# Tuning a minibinder against a Xanthomonadaceae protein

The target was a regulator of ribonuclease activity B domain-containing protein from Xanthomonadaceae.

Target sequence: MNISSGLLALGFLFATTPGHAASVAERQDASVIEHLKDAGSDLSKPHNIDFFFYFPDQASANAAAIDLRTLGYRIVGIAPTSDESAWHLKALRSMVPELAAMNQSTRELNALAARHGGEYDGWGTSVVD

Starting binder: RRRRTYIFYRRRLRAPGVLESGDPRVVVVVVDGVVVVVVDDDVDAVDGDEYFELVLRLLRRRR

Folding the sequences together gives this model.
Amino acid sequence: MNISSGLLALGFLFATTPGHAASVAERQDASVIEHLKDAGSDLSKPHNIDFFFYFPDQASANAAAIDLRTLGYRIVGIAPTSDESAWHLKALRSMVPELAAMNQSTRELNALAARHGGEYDGWGTSVVD
Amino acid sequence: RRRRTYIFYRRRLRAPGVLESGDPRVVVVVVDGVVVVVVDDDVDAVDGDEYFELVLRLLRRRR
Repeated sequence: MNISSGLLALGFLFATTPGHAASVAERQDASVIEHLKDAGSDLSKPHNIDFFFYFPDQASANAAAIDLRTLGYRIVGIAPTSDESAWHLKALRSMVPELAAMNQSTRELNALAARHGGEYDGWGTSVVD
Repeated sequence: RRRRTYIFYRRRLRAPGVLESGDPRVVVVVVDGVVVVVVDDDVDAVDGDEYFELVLRLLRRRR
């Protein structure tokens, strides 16, 4: 509760550390978390979080999958898109969806995808009571 | 609590407002690139790819 919104202010300071500007994707992380909260999710609990990627070919997706597994993600699937223009990859990780943690994942996954010529597309999860 | 809610953002999705599914058991709301999908518990279990494909199908029908 929080007339003593100082905890929230400290959280903002950590999230907005000087020298790092939030990307569009990092601002979207906050929005998803807010929608989870509004929908009744218990943000203190781990959520099974899906992470979505696209790569230009199967070899790139497979190479990225190896790196993702090293970081602790489980690979749910790799398949061509319906128009065969790309290969989508879905990864899963159980984690508490705290803003700083999700922003860190966003930065790391953007860099990982780019190293393999692909793109990190975003994340989603179910509400946890 | 007879409903499940899945919430996501996908950079490849741009969508307005509320999407009518034609099925009263499924509601899709899009706000600033964040998609909220609410389904009744008696709808078959789906994962995030199925929710994304559902939203894409609804958007195609409105265009």

All structures and effects on binding described here were computed, not measured in an experiment.

## 1. Ala15 and Val38

Mutating the binder's alanine 15 to proline and valine 38 to threonine improved predicted binding. Neither position, in a loop and the third strand respectively, held a lasting target contact before or after. Small shifts elsewhere offered no clear explanation. This variant became the reference.

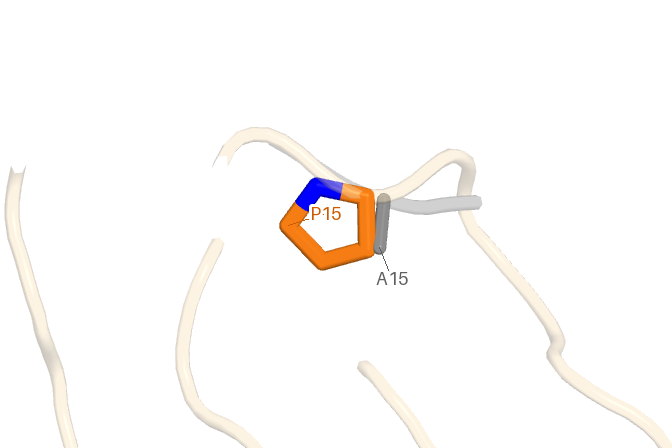
Alanine 15 to proline, with the old side chain gray and the new one orange; target residues, blue in close-ups, are too distant to appear. These views use one predicted model apiece and draw its polar contacts as dashes; the text counts only contacts that most of the models share.

## 2. Thr5, Tyr6, Phe8 and Val34

Predicted binding fell sharply with threonine 5 to glutamate, tyrosine 6 to glutamine, phenylalanine 8 to histidine and valine 34 to serine. The variant could not be placed reliably on the target. In the reference, the binder's first strand paired with the target's strand around Thr125, while binder Val34 leaned against target Ser31, Val32 and His35. Making these surfaces more polar may have undermined both contacts.

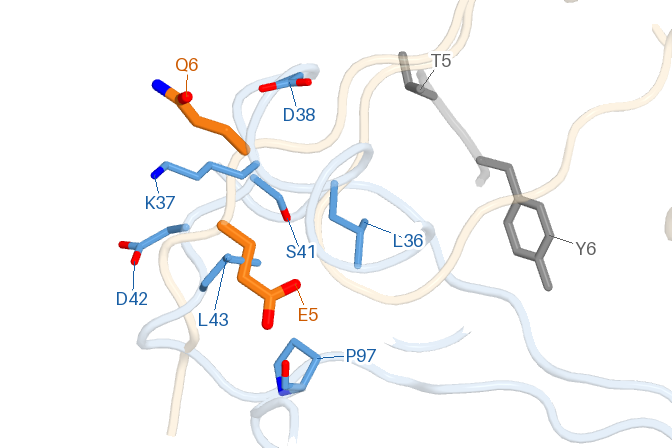
Tyrosine 6 to glutamine and threonine 5 to glutamate, overlaid on the reference pose, with target residues including Leu36, Lys37 and Asp38.

## 3. Tyr6, Tyr9, Arg12 and Asp47

Tyrosine 6 to lysine, tyrosine 9 to arginine, arginine 12 to lysine and aspartate 47 to glutamate greatly reduced predicted binding, leaving the binder's placement uncertain. The original tyrosines had rested against the target, Tyr6 along its Gly124 to Ser126 and Tyr9 against its Gln28. Since the other two mutations conserved charge, losing the rings was a plausible but unproven cause.

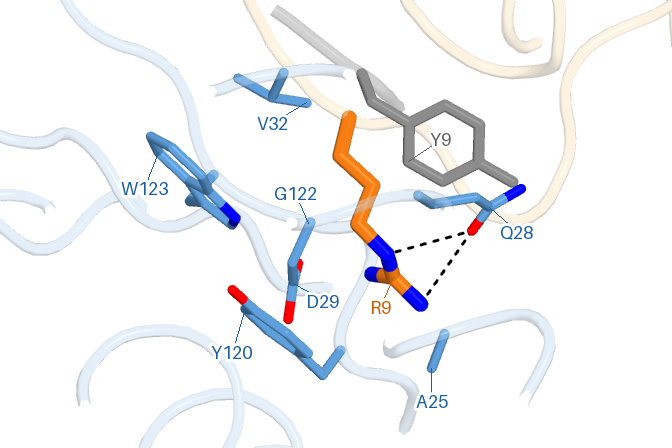
Tyrosine 9 to arginine, with target residues including Gln28, Val32 and Trp123.

## 4. Phe8, Asp47, Asp49 and Phe52

Combining phenylalanine 8 to aspartate, aspartate 47 to glutamate, aspartate 49 to histidine and phenylalanine 52 to serine cut predicted binding severely. No dependable complex emerged. The binder's Asp47 had formed a salt bridge with target Lys90, while the other three only grazed the target. Aspartate is a poor strand former, so position 8 may have unsettled the binder itself.

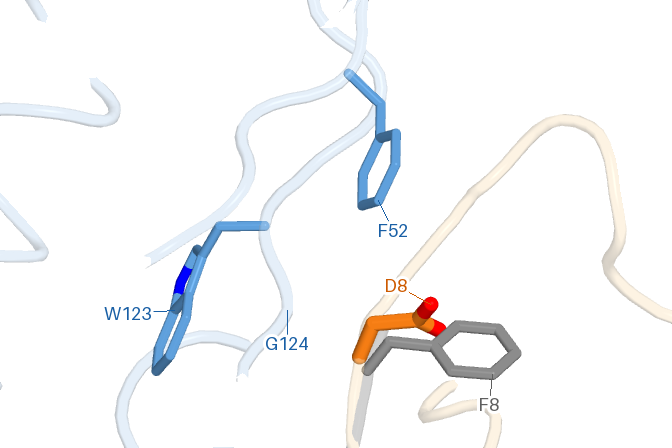
Phenylalanine 8 to aspartate, near target Phe52, Trp123 and Gly124.

## 5. Tyr6 and Arg12

Tyrosine 6 to arginine with arginine 12 to leucine also brought a large reduction in predicted binding, and the binding mode was unresolved. The binder's Tyr6 had hydrogen-bonded to target Asp50 and the Gly124 backbone, and its Arg12 had formed a salt bridge with target Glu119. Leucine cannot supply that charge, and a flexible arginine probably imitates a flat ring poorly.

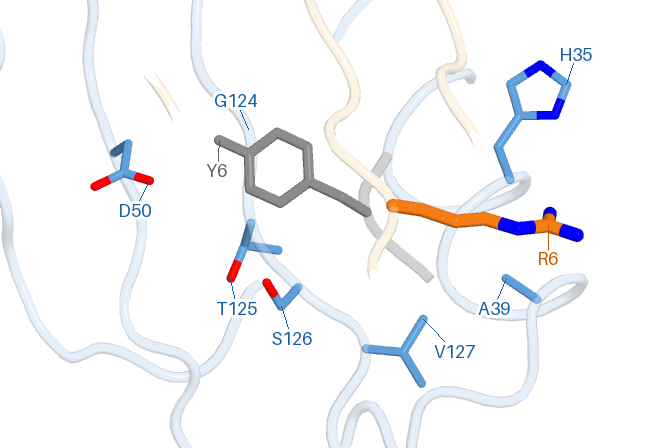
Tyrosine 6 to arginine, with target residues including Asp50, Gly124 and Ser126.

## 6. Tyr9 and Gly48

Predicted binding dropped steeply after mutating tyrosine 9 to aspartate and glycine 48 to proline. The binder's Asp9 kept the backbone bond to target Trp123 and the contact with Gln28, and position 48, in the binder's helix, stayed peripheral. However, binder Arg11 lost its salt bridge to target Glu119 and bonded to Asn110. Extra negative charge near an acidic patch, or strain from proline, could have been responsible.

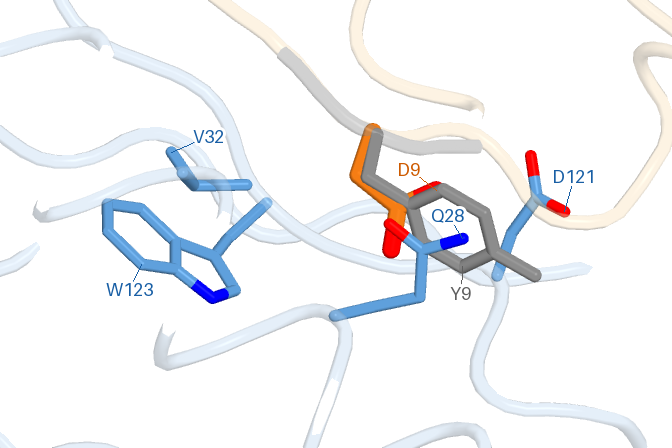
Tyrosine 9 to aspartate, beside target Gln28, Val32, Asp121 and Trp123.

## 7. Arg10

On its own, arginine 10 to aspartate reduced predicted binding. The arginine had lain against target Phe52, hydrogen-bonded to Tyr54 and formed a salt bridge with Asp121. Aspartate kept none of this, and the binder's neighboring Tyr9 and Arg11 lost backbone pairing. New contacts from binder Glu53 and Arg60 apparently could not compensate.

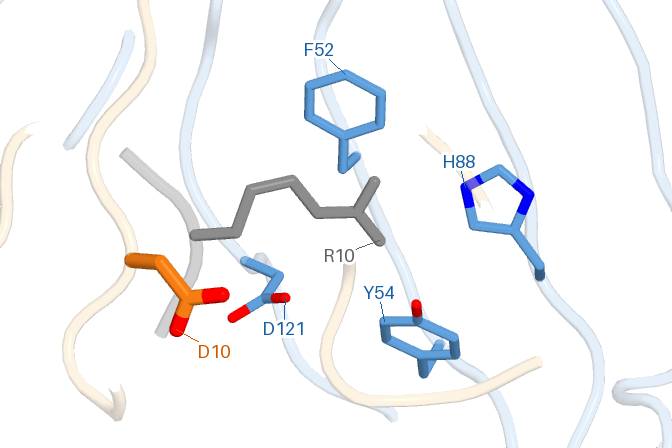
Arginine 10 to aspartate, facing target Phe52, Tyr54, His88 and Asp121.

## 8. Ala45

Alanine 45 to valine improved predicted binding. This binder loop position had no persistent target contact with either side chain. Elsewhere, binder Asp32 regained a backbone hydrogen bond to target Gln28 that had disappeared in the first variant, so the benefit may have been indirect. Val45 joined the reference.

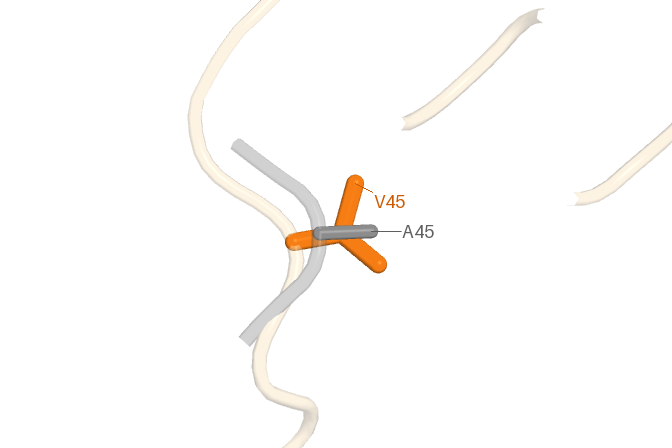
Alanine 45 to valine, with no target residue close enough to draw.

## 9. Val46 and Glu53

With valine 46 to aspartate and glutamate 53 to arginine, predicted binding was essentially unchanged. Neither binder position engaged the target consistently, which probably explains the tolerance for new charges. The reference stayed as it was.

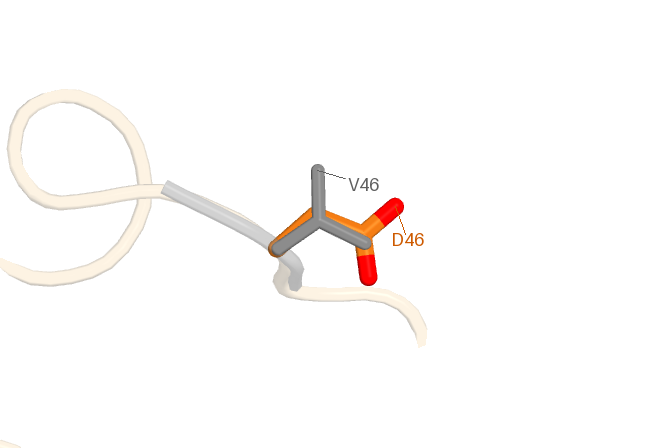
Valine 46 to aspartate, with no target residue within drawing range.

## 10. Tyr6, Phe8, Arg11 and Asp49

Tyrosine 6 to phenylalanine, phenylalanine 8 to leucine, arginine 11 to isoleucine and aspartate 49 to glutamate reduced predicted binding drastically. The modelled arrangement was too uncertain to read. The mutations removed the binder's Tyr6 hydroxyl and the Arg11 charge that paired with target Glu119, and lengthened Asp49, by then bridging to target Lys90. Their individual costs could not be separated.

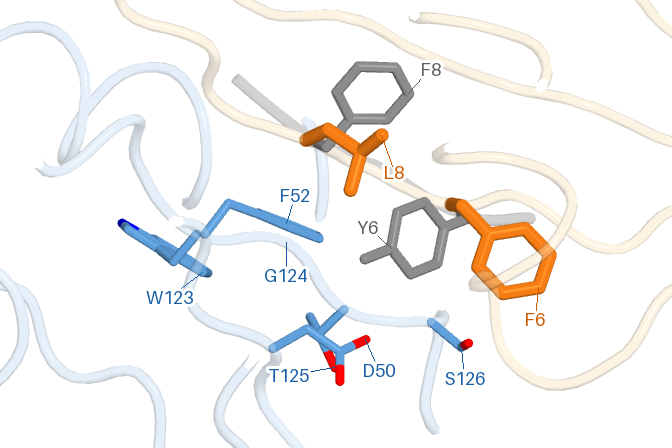
Tyrosine 6 to phenylalanine and phenylalanine 8 to leucine, with target residues including Asp50, Trp123 and Gly124.

## 11. Asp32 and Phe52

Aspartate 32 to glutamate plus phenylalanine 52 to leucine left predicted binding about level. The binder's Glu32 still bonded to target Gln28 through its backbone, an interaction that need not depend on side-chain length. Leu52 gave up only a glancing contact with target Tyr54. Neither mutation was kept.

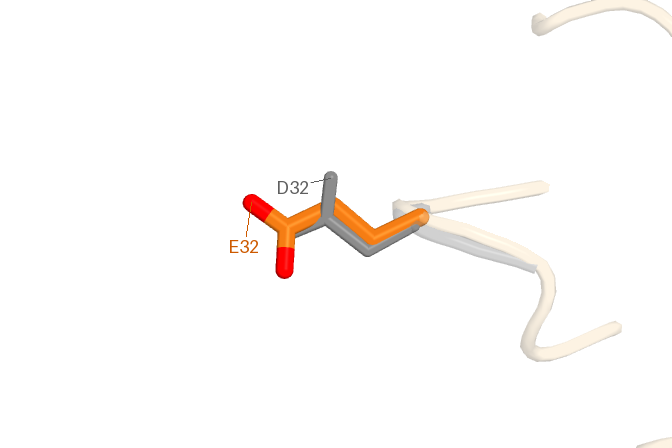
Aspartate 32 to glutamate, with no target residue near enough to show.

## 12. Tyr6 and Tyr9

A large loss of predicted binding followed tyrosine 6 to threonine and tyrosine 9 to leucine. The binder's Leu9 preserved the contacts with target Gln28 and Trp123, but Thr6 reached only Ser126, abandoning Asp50, Gly124 and Thr125. Binder Arg11 also lost its bridge to target Glu119. Threonine seemed too short for this site, although both mutations may have contributed.

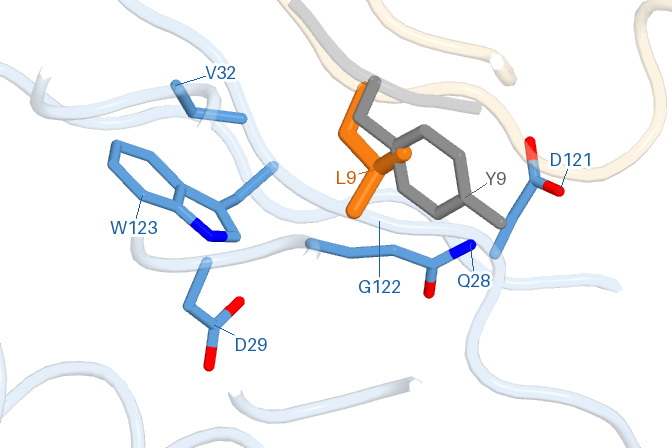
Tyrosine 9 to leucine, with target residues including Gln28, Gly122 and Trp123.

## 13. Gly17, Glu50, Phe52 and Glu53

Predicted binding improved with glycine 17 to alanine, glutamate 50 to aspartate, phenylalanine 52 to tyrosine and glutamate 53 to arginine. The binder's Tyr52 only brushed target Tyr54, as phenylalanine had, and the other positions formed no regular target contacts. The interface did not explain the gain. All four mutations entered the reference.

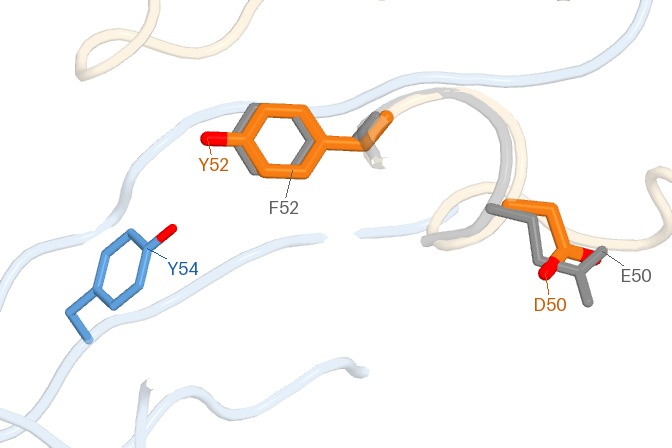
Phenylalanine 52 to tyrosine and glutamate 50 to aspartate, with target Tyr54.

## 14. Tyr6

Tyrosine 6 to asparagine alone greatly reduced predicted binding. Like threonine, asparagine contacted only target Ser126, losing the hydrogen bonds to Asp50 and Gly124. The salt bridge from binder Asp47 to target Lys90 also disappeared. This isolated Tyr6 as important, probably because it both covers the target strand with a ring and extends a hydroxyl to polar partners.

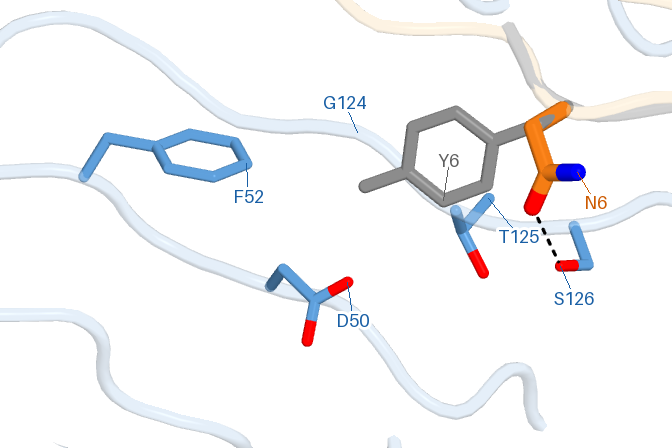
Tyrosine 6 to asparagine, with target residues including Asp50, Gly124 and Ser126.

## 15. Arg10

Mutating arginine 10 to valine reduced predicted binding. Valine still touched target Phe52 and Asp121 but could form neither the salt bridge nor the hydrogen bond to Tyr54, which the binder's Tyr52 took up. Together with the aspartate variant, this suggested that the site rewards arginine's charge and reach beyond simple packing.

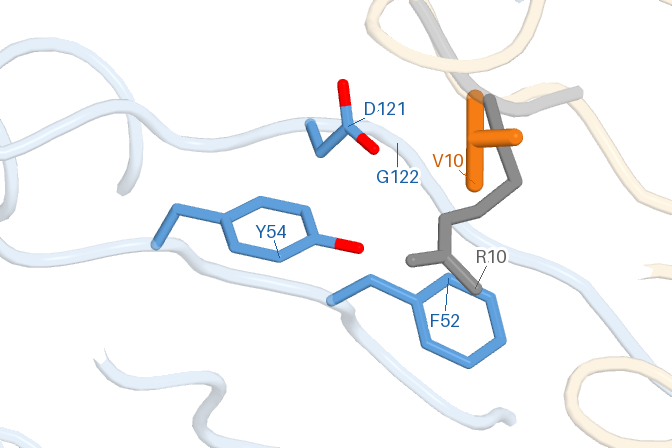
Arginine 10 to valine, near target Phe52, Tyr54, Asp121 and Gly122.

## 16. Ile7

Isoleucine 7 to methionine lowered predicted binding. Methionine retained the contacts with His35 and Leu36 on the target helix and the backbone bond to Thr125, although binder Val36 lost touch with target His35. Branched, less flexible isoleucine may have supported the strand and its neighbors better.

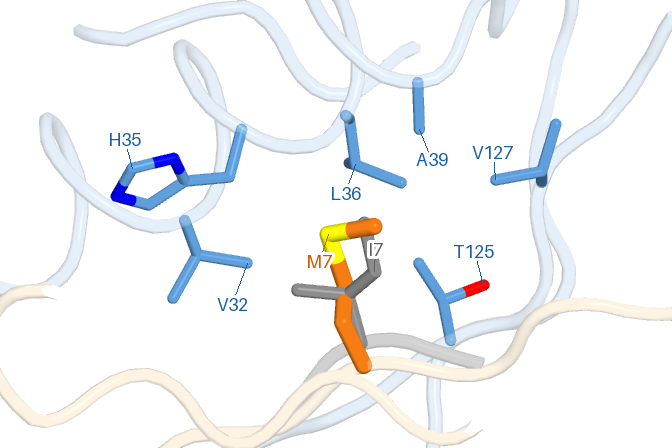
Isoleucine 7 to methionine, with target residues including His35, Leu36 and Thr125.

## 17. Tyr9 and Arg11

Predicted binding was reduced by tyrosine 9 to asparagine with arginine 11 to glycine. Both positions kept their backbone bonds, to target Trp123 and Asp121 respectively. The binder's Asn9 traded target Gln28 for Val32 and added a hydrogen bond to the Trp123 backbone, while Gly11 lost the bridge to target Glu119. Backbone pairing apparently could not replace the original side chains.

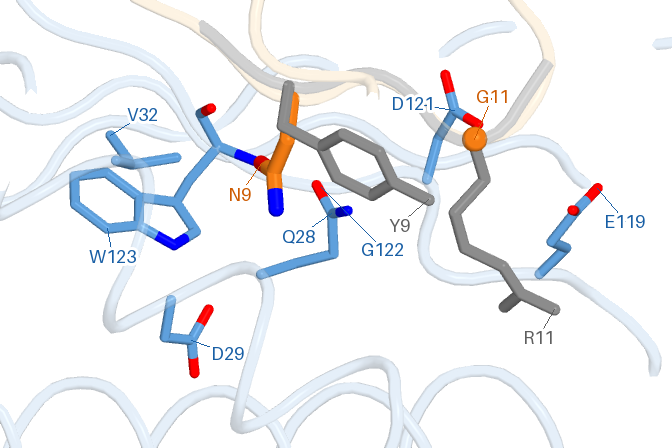
Tyrosine 9 to asparagine and arginine 11 to glycine, with target residues including Val32, Glu119 and Trp123.

## 18. Arg10, Val36, Asp49 and Tyr52

Arginine 10 to threonine, valine 36 to alanine, aspartate 49 to glutamate and tyrosine 52 to asparagine reduced predicted binding heavily. The binder's Thr10 kept just a hydrogen bond to target Asp121, and its Glu49 missed target Lys90. Binder Ala36 and Ile7 both lost target His35. These scattered losses presumably outweighed a new contact between binder Asn52 and target Phe52.

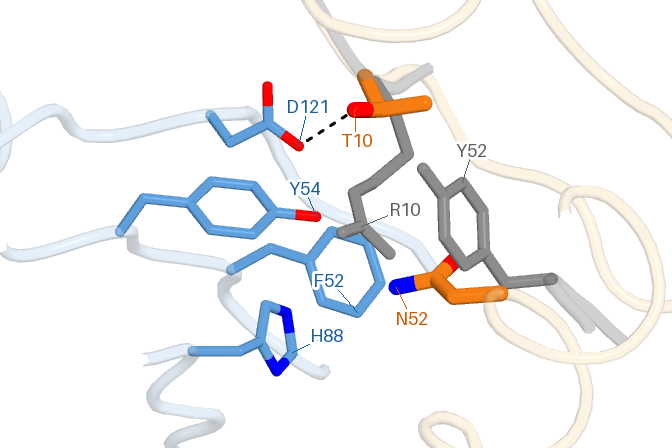
Arginine 10 to threonine and tyrosine 52 to asparagine, near target Phe52, Tyr54, His88 and Asp121.

## 19. Phe8

Phenylalanine 8 to leucine weakened predicted binding. Both side chains only skimmed target Trp123 and Gly124, but binder Arg10 no longer nestled against target Asp121. The ring may have helped position the binder's strand despite making little direct contact.

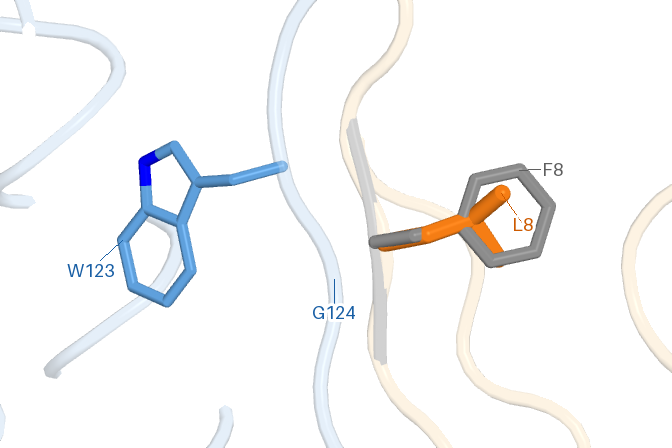
Phenylalanine 8 to leucine, beside target Trp123 and Gly124.

## What the predictions favor

The best design was variant 13, carrying Pro15, Ala17, Thr38, Val45, Asp50, Tyr52 and Arg53. Its predicted binding was greatly improved over the start, and its interface was modelled with confidence.

Final binder: RRRRTYIFYRRRLRPPAVLESGDPRVVVVVVDGVVVVTVDDDVDVVDGDDYYRLVLRLLRRRR

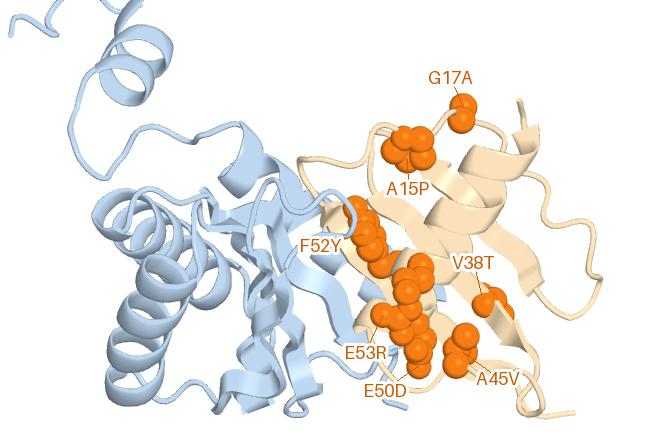
The final complex, with the target pale blue, the binder pale orange and side chains that differ from the start as orange spheres.

The predictions favored a binder whose positions 5, 7, 9 and 11 paired through the backbone with the target's Asp121 to Val127. Along that stretch, they favored tyrosine at 6 for its ring and hydroxyl, branched isoleucine at 7, phenylalanine at 8, and arginine at 10 facing target Phe52, Tyr54 and Asp121.

Other preferences were less certain because those residues were never mutated alone. They included binder Tyr9 against target Gln28, binder Arg11 and Arg12 beside target Glu119, binder valines 31, 34 and 36 against target His35, and binder aspartates 47 and 49 reaching target Lys90.

The changes to avoid were replacing the binder's first-strand aromatics, removing positive charge opposite the target's acidic patch, and putting acidic residues in that strand. Every predicted gain came from mutations at or beyond the edge of the interface, with these central side chains left intact.